A histidine on a helix near the end of the chain marks this site on the target, a PD(D/E)XK endonuclease domain-containing protein. Around it lie aromatic side chains, several lysines and an arginine. The binder is a nanobody, numbered sequentially along its chain like the target. All structures and outcomes here are computed predictions, assessed where the two proteins meet, and none is measured.

Target sequence: MTSLIRNRNQVKQVIDFTGVQNGNMHPSDVDFVLEFDNHVLILGEVKRKYNKIPTGQKLILERIIDKWGEGGIALKVEHEYKDDKTNIPLDECVVTARYYKGNWTYFKEPKNFISYINKIGKHFNCSKCKF

Starting nanobody: QVQLVESGGGLVQAGASLRLSCAASGSTVNSPLSRMGWYRQAPGKQRELVAAITNVFDSTNYADSVKGRFTISRDRAKNMVYLQMNSLKPEDTAVYYCNFDAMSGPEDEESWGQGTQVTVSS

The predicted pose of the binder on its target:
Amino acid sequence: MTSLIRNRNQVKQVIDFTGVQNGNMHPSDVDFVLEFDNHVLILGEVKRKYNKIPTGQKLILERIIDKWGEGGIALKVEHEYKDDKTNIPLDECVVTARYYKGNWTYFKEPKNFISYINKIGKHFNCSKCKF
Amino acid sequence: QVQLVESGGGLVQAGASLRLSCAASGSTVNSPLSRMGWYRQAPGKQRELVAAITNVFDSTNYADSVKGRFTISRDRAKNMVYLQMNSLKPEDTAVYYCNFDAMSGPEDEESWGQGTQVTVSS
Repeated sequence: MTSLIRNRNQVKQVIDFTGVQNGNMHPSDVDFVLEFDNHVLILGEVKRKYNKIPTGQKLILERIIDKWGEGGIALKVEHEYKDDKTNIPLDECVVTARYYKGNWTYFKEPKNFISYINKIGKHFNCSKCKF
Repeated sequence: QVQLVESGGGLVQAGASLRLSCAASGSTVNSPLSRMGWYRQAPGKQRELVAAITNVFDSTNYADSVKGRFTISRDRAKNMVYLQMNSLKPEDTAVYYCNFDAMSGPEDEESWGQGTQVTVSS
């Protein structure tokens, strides 16, 4: 299996948002995006277990998903790596919450990432959303 | 928890039609992230999807073997899901199961009916 991280030196460089500010406005990022044919949009934020999505980032996810419409969903994804030097394999992560049509749902039990993404594909009738 | 009751199975000749009905009840039957469908299982074979309808987009999905012959539909007011089966073939002989699947609140939810037999004779 070939890794999708192709230029590790450039990936280790942090993009510094300092200097792109107007009051409280500054750039934000999204950890991953899956978009299918202008039909389904999945946004994800990846956090270490017990960390919360900051309020500002959470609002950005909600607003993008709300504008996308019925096929939009945002996910809180978690991992248990404790140091900041380990690459985080997304397929080993778990989904702990989702945002859909104005509501966050927090799961009692974490869902395997691949299993949950495939379930989204099934429920949104999106055959390309299968891994 | 959703409960499912199928009806409408029976013995028919090849080329005939049947309409299966699935009555759904329960507090989560109208979940916005839900999917209902029909599966079938013939003796000695694995259970297979026949048709499904999703709450997202009201989209339908059919197995290749039934496209053009079968139609899934929903009556939201009666909480009913139907499978209209036209041009029936002996190969359609199976037990047909209604299925409900939801990306539920804190917990996953899936329910199955008890099944209804469809037999198509030559």

Each round modifies the parent, meaning the best design so far. The first makes the replacement p.Leu33Ile in CDR1, which is predicted to strengthen binding. Leucine rests against the target's Arg98, Tyr100 and Phe124, and isoleucine keeps these partners while adding the histidine, His123. Branching closer to the backbone may suit this largely aromatic patch. Elsewhere, binder Phe57 reaches target Phe124, while binder Val56 leaves target Glu70 and binder Asp101 loses its salt bridge to target Lys119. Ile33 is carried forward.

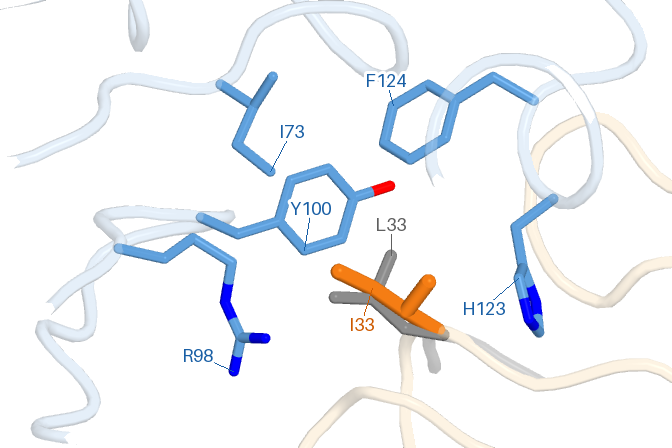
The p.Leu33Ile replacement beside Arg98, Tyr100, His123 and Phe124, with the old side chain gray, the new one orange and target residues blue. Dashes in these pictures mark polar contacts in a single prediction; the text follows the consensus of the predictions, so the two can differ.

Round two combines p.Arg35Leu in CDR1, p.Val56Ala in CDR2 and p.Asp101Glu in CDR3, for a predicted gain. Arg35 holds a positive charge near the target's Lys122, whereas leucine lies against Lys122 and His123 without that repulsion. Ala56 touches target Glu70 as well as Phe124. Glu101 preserves the salt bridge to Lys122 but gives up aspartate's contact with His123, and the backbone of binder Thr60 picks up a hydrogen bond to target Asn125. Relief of repulsion is a plausible contributor, though no replacement is tested alone. All three enter the parent.

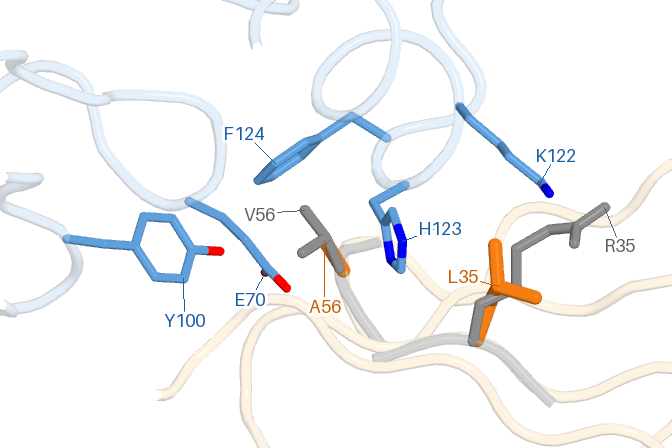
The p.Val56Ala and p.Arg35Leu replacements with target Glu70, Lys122, His123 and Phe124.

In round three, p.Asp108Tyr in CDR3 is predicted to weaken binding greatly. Aspartate forms salt bridges with the target's Lys111 and Lys119, which a bulky, neutral ring cannot reproduce. The variant has no reliable placement on the target, so the lost charge pairing is a likely explanation only.

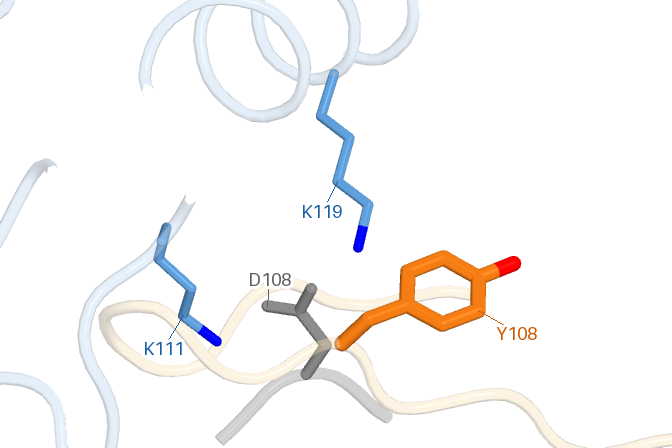
The p.Asp108Tyr replacement, overlaid on the parent's pose, with target Lys111 and Lys119.

Round four brings together p.Ser34Gly, p.Phe57Pro and p.Glu107Thr, one in each CDR, and the predicted effect is strongly negative. In the parent, Ser34 grazes target His123, and Glu107 pairs with target Lys108. Phe57 covers the target's His39, Glu70, Gly71 and Phe124, and its backbone hydrogen-bonds to Glu70. The new complex cannot be modelled with confidence. Proline removes both an aromatic ring and a backbone NH, threonine removes a charge, and glycine adds flexibility, so any of them could contribute.

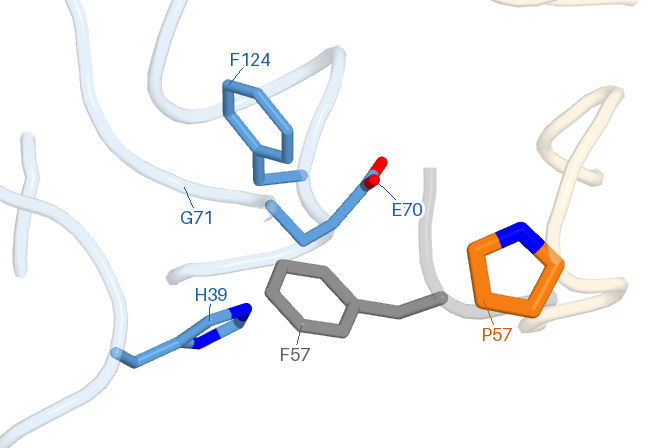
The p.Phe57Pro replacement with target His39, Glu70, Gly71 and Phe124.

The CDR3 replacement p.Gly105Asn, in round five, is predicted to diminish binding. Glycine only brushes the target's Thr105 and Phe107, while asparagine settles against Thr105. Binder Pro106 and Asp108 gain contacts with target Lys111 and Lys119, respectively. However, the backbone of binder Ser104 loses hydrogen bonds to target Arg98 and Thr105, and binder Ile33 parts from target Phe124. Glycine may permit a loop shape that the added side chain disturbs.

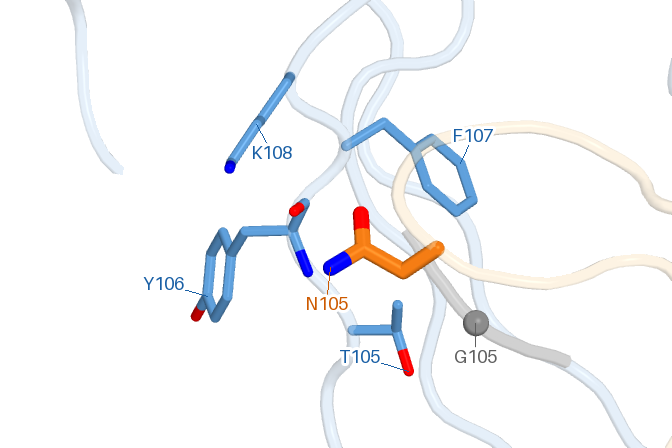
The p.Gly105Asn replacement with target Thr105, Tyr106, Phe107 and Lys108.

Round six, p.Ala102Ser in CDR3, is predicted to boost binding. Both side chains make only marginal contact with target His123. Serine adds a hydroxyl with little extra bulk, but the contacts do not explain the gain. Ser102 joins the parent.

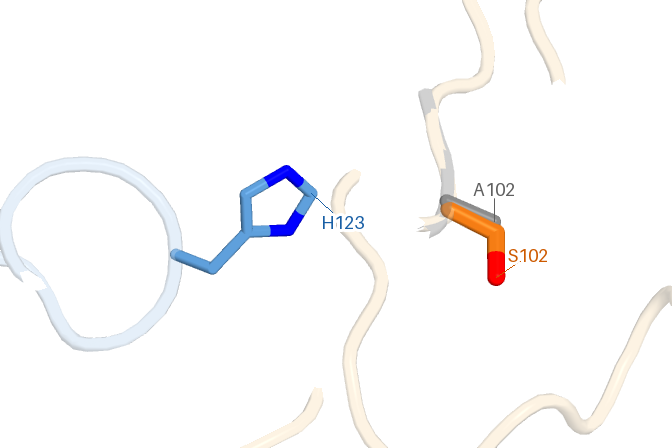
The p.Ala102Ser replacement beside target His123.

Round seven applies p.Ile33Leu, a reversal that is predicted to be neutral. Leucine retains the target's Arg98, Tyr100 and Phe124 as partners, and a backbone hydrogen bond to His123 takes the place of packing against it. Isoleucine's earlier advantage may therefore depend on surrounding residues, some of which have since changed. The parent keeps Ile33.

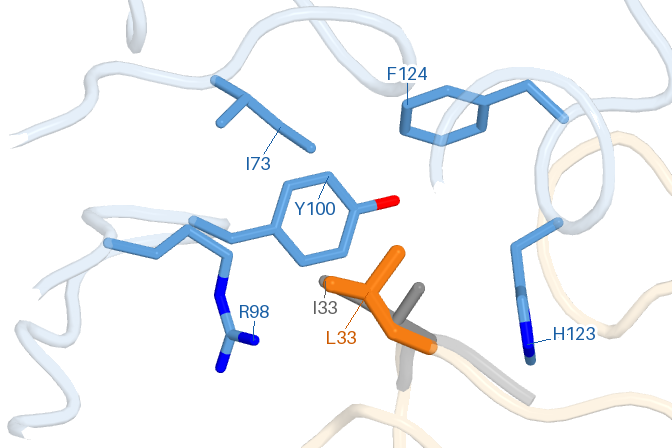
The p.Ile33Leu replacement with target Arg98, Tyr100, His123 and Phe124.

In round eight, p.Ser59Arg and p.Asn61Tyr in CDR2 accompany p.Asp108Pro, giving a large predicted loss. The parent's Ser59 lies against target Asn125, which its Asn61 scarcely reaches. No dependable binding arrangement emerges for the variant. Proline, like tyrosine before it, removes the charge that engages target Lys111 and Lys119, making position 108 a reasonable suspect without clearing the other replacements.

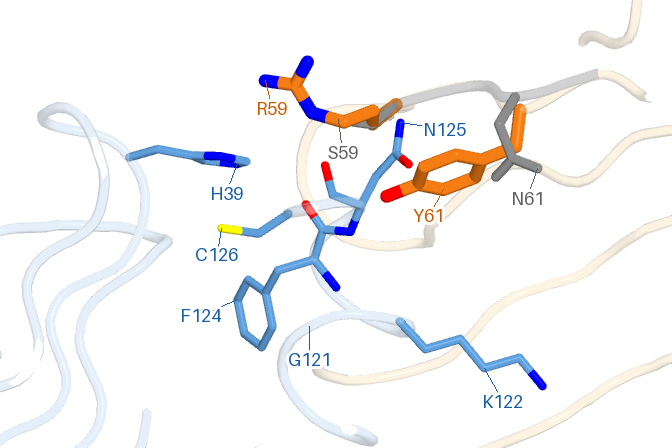
The p.Ser59Arg and p.Asn61Tyr replacements, overlaid on the parent's pose, near target His39, Phe124 and Asn125.

Round nine introduces p.Ser102His, which is predicted to be strongly deleterious. Histidine, like serine, hardly meets target His123. Binder Glu101 gains contact with His123, while binder Pro106 loses contact with target Thr105. The ring may be difficult for CDR3 to accommodate, although these modest shifts do not account for so large an effect.

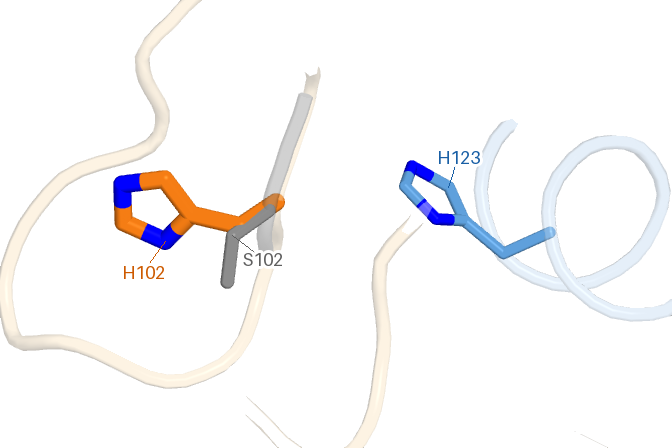
The p.Ser102His replacement beside target His123.

With p.Thr28Ser in round ten, predicted binding is essentially unchanged. Neither residue at this CDR1 position has a lasting contact with the target, so the missing methyl group presumably matters little. Thr28 stays.

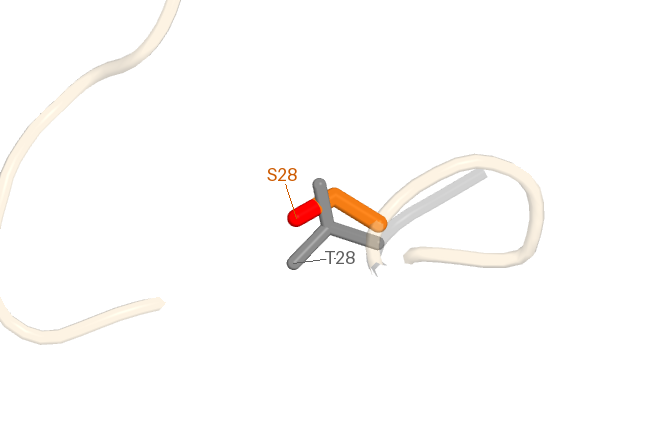
The p.Thr28Ser replacement, with no target residue near enough to draw.

Round eleven makes p.Ser34Ala in CDR1 and is predicted to be neutral. Alanine skims target His123 much as serine does, although binder Ala56 loses its contact with target Glu70. The hydroxyl appears dispensable, but its removal offers no advantage, and the parent retains serine.

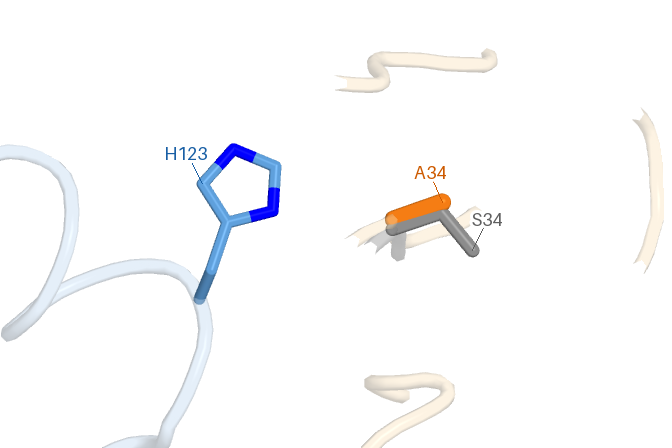
The p.Ser34Ala replacement beside target His123.

Together, p.Leu35Glu, p.Glu101Asn and p.Ser102Tyr in round twelve are predicted to diminish binding sharply. They remove the leucine that rests on target Lys122 and His123, neutralize the partner in the Lys122 salt bridge, and put another ring at position 102. The variant's position on the target is too uncertain to show whether Glu35 could take over the charge pairing, and the individual effects cannot be separated.

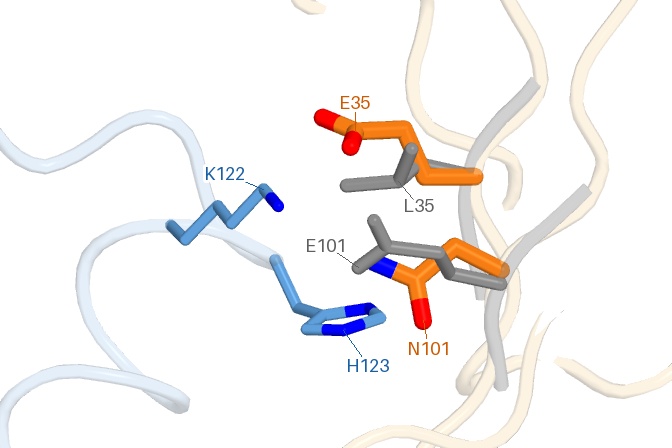
The p.Leu35Glu and p.Glu101Asn replacements, overlaid on the parent's pose, with target Lys122 and His123.

Round thirteen takes p.Ser59Arg alone, with no appreciable predicted effect. Arginine keeps serine's contact with target Asn125, lies against target His39, and hydrogen-bonds to His39 and the Asn125 backbone. Binder Thr54 also gains contact with target Phe124 and Asn125. The cost of ordering and desolvating a long, charged side chain may offset these additions. Ser59 remains, and the loss in round eight now points toward the other replacements or their combination.

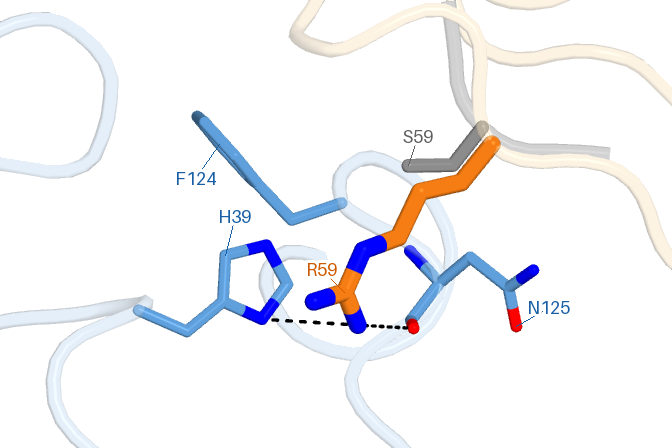
The p.Ser59Arg replacement with target His39, Phe124 and Asn125.

For p.Ser102Gln, in round fourteen, the predicted effect is negative. Glutamine has the same glancing contact with target His123 as serine, so the contacts offer no explanation. Taken with the histidine result, it suggests that this part of CDR3 prefers a small residue.

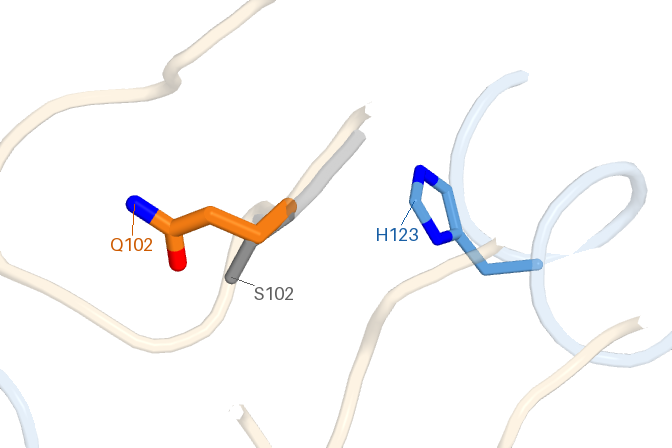
The p.Ser102Gln replacement beside target His123.

Round fifteen combines p.Phe57Asn in CDR2 with p.Met103Phe and p.Pro106Glu in CDR3, and is predicted to weaken binding substantially. Asn57 hydrogen-bonds to the target's His39 and Phe124 backbone, but gives up the ring's broad packing and the backbone bond to Glu70. Phe103 keeps methionine's contacts with target Arg98, Tyr116, Lys119 and His123, yet misses Ile120, perhaps because a rigid ring cannot follow the same path. Glu106 retains the backbone pairing with target Lys108 and lies against that residue instead of Thr105.

Elsewhere, binder Ser59 gains a hydrogen bond to target Asn125 and binder Glu101 meets His123, while binder Ile33 and Ala56 lose touch with target Phe124 and Glu70, respectively. Lost nonpolar packing plausibly outweighs the new polar contacts, though no single replacement can be blamed.

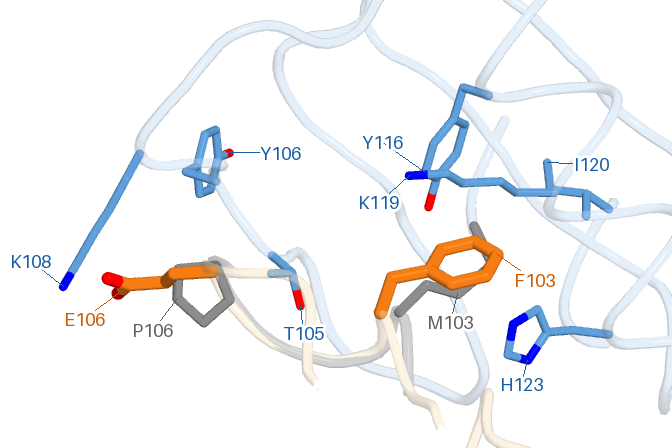
The p.Met103Phe and p.Pro106Glu replacements with target Thr105, Lys108, Tyr116, Lys119, Ile120 and His123.

In round sixteen, p.Leu35His in CDR1 gives a predicted loss. Histidine sits against target Lys122 and His123, as leucine does, and adds a hydrogen bond to His123. That bond may not repay the cost of taking a polar ring out of water and placing it beside a lysine. Leu35 is kept.

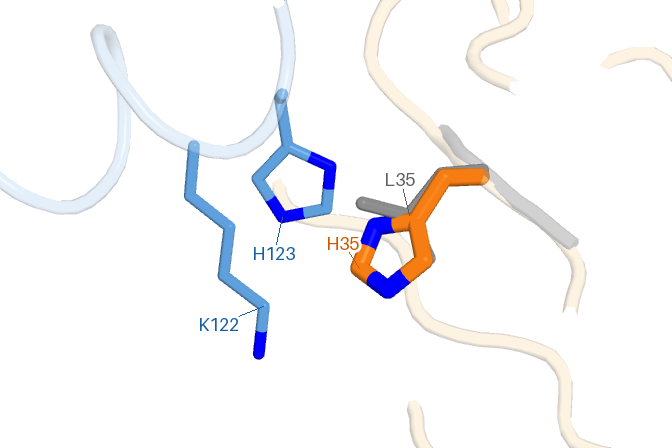
The p.Leu35His replacement with target Lys122 and His123.

The best design overall is the parent established in round six, carrying p.Leu33Ile, p.Arg35Leu, p.Val56Ala, p.Asp101Glu and p.Ala102Ser. It shows a large predicted gain over the starting nanobody, and its interface is modelled with confidence.

Final nanobody: QVQLVESGGGLVQAGASLRLSCAASGSTVNSPISLMGWYRQAPGKQRELVAAITNAFDSTNYADSVKGRFTISRDRAKNMVYLQMNSLKPEDTAVYYCNFESMSGPEDEESWGQGTQVTVSS

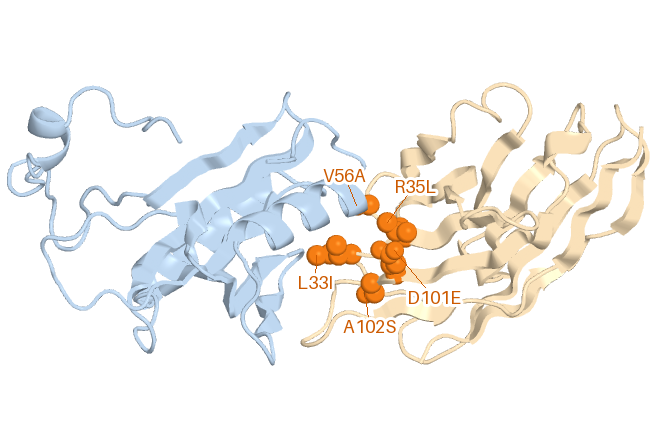
The whole final complex, with the target pale blue, the binder pale orange and side chains that differ from the start as orange spheres.

Against this target, the predictions favor nonpolar packing around His123 and Phe124. On the binder, that means isoleucine or leucine at 33, leucine at 35, an aromatic ring at 57 beside a small residue at 56, and a flexible methionine at 103 reaching target Ile120. They also favor acidic residues at binder positions 101, 107 and 108, facing the target's Lys122, Lys108 and the Lys111 and Lys119 pair, respectively. Among these acids only Asp108 is tested alone, and the preferences at 56, 57, 101, 103 and 107 rest on contacts and combined replacements.

CDR3 fares best in the predictions with serine at 102 and glycine at 105, in a loop whose backbone hydrogen-bonds to target Arg98 and Lys108. The changes to avoid are bulk at 102, asparagine at 105, loss of the acid at 108, and histidine or, probably, a positive charge at 35. Extra hydrogen bonds, as positions 35 and 59 show, do not by themselves improve predicted binding.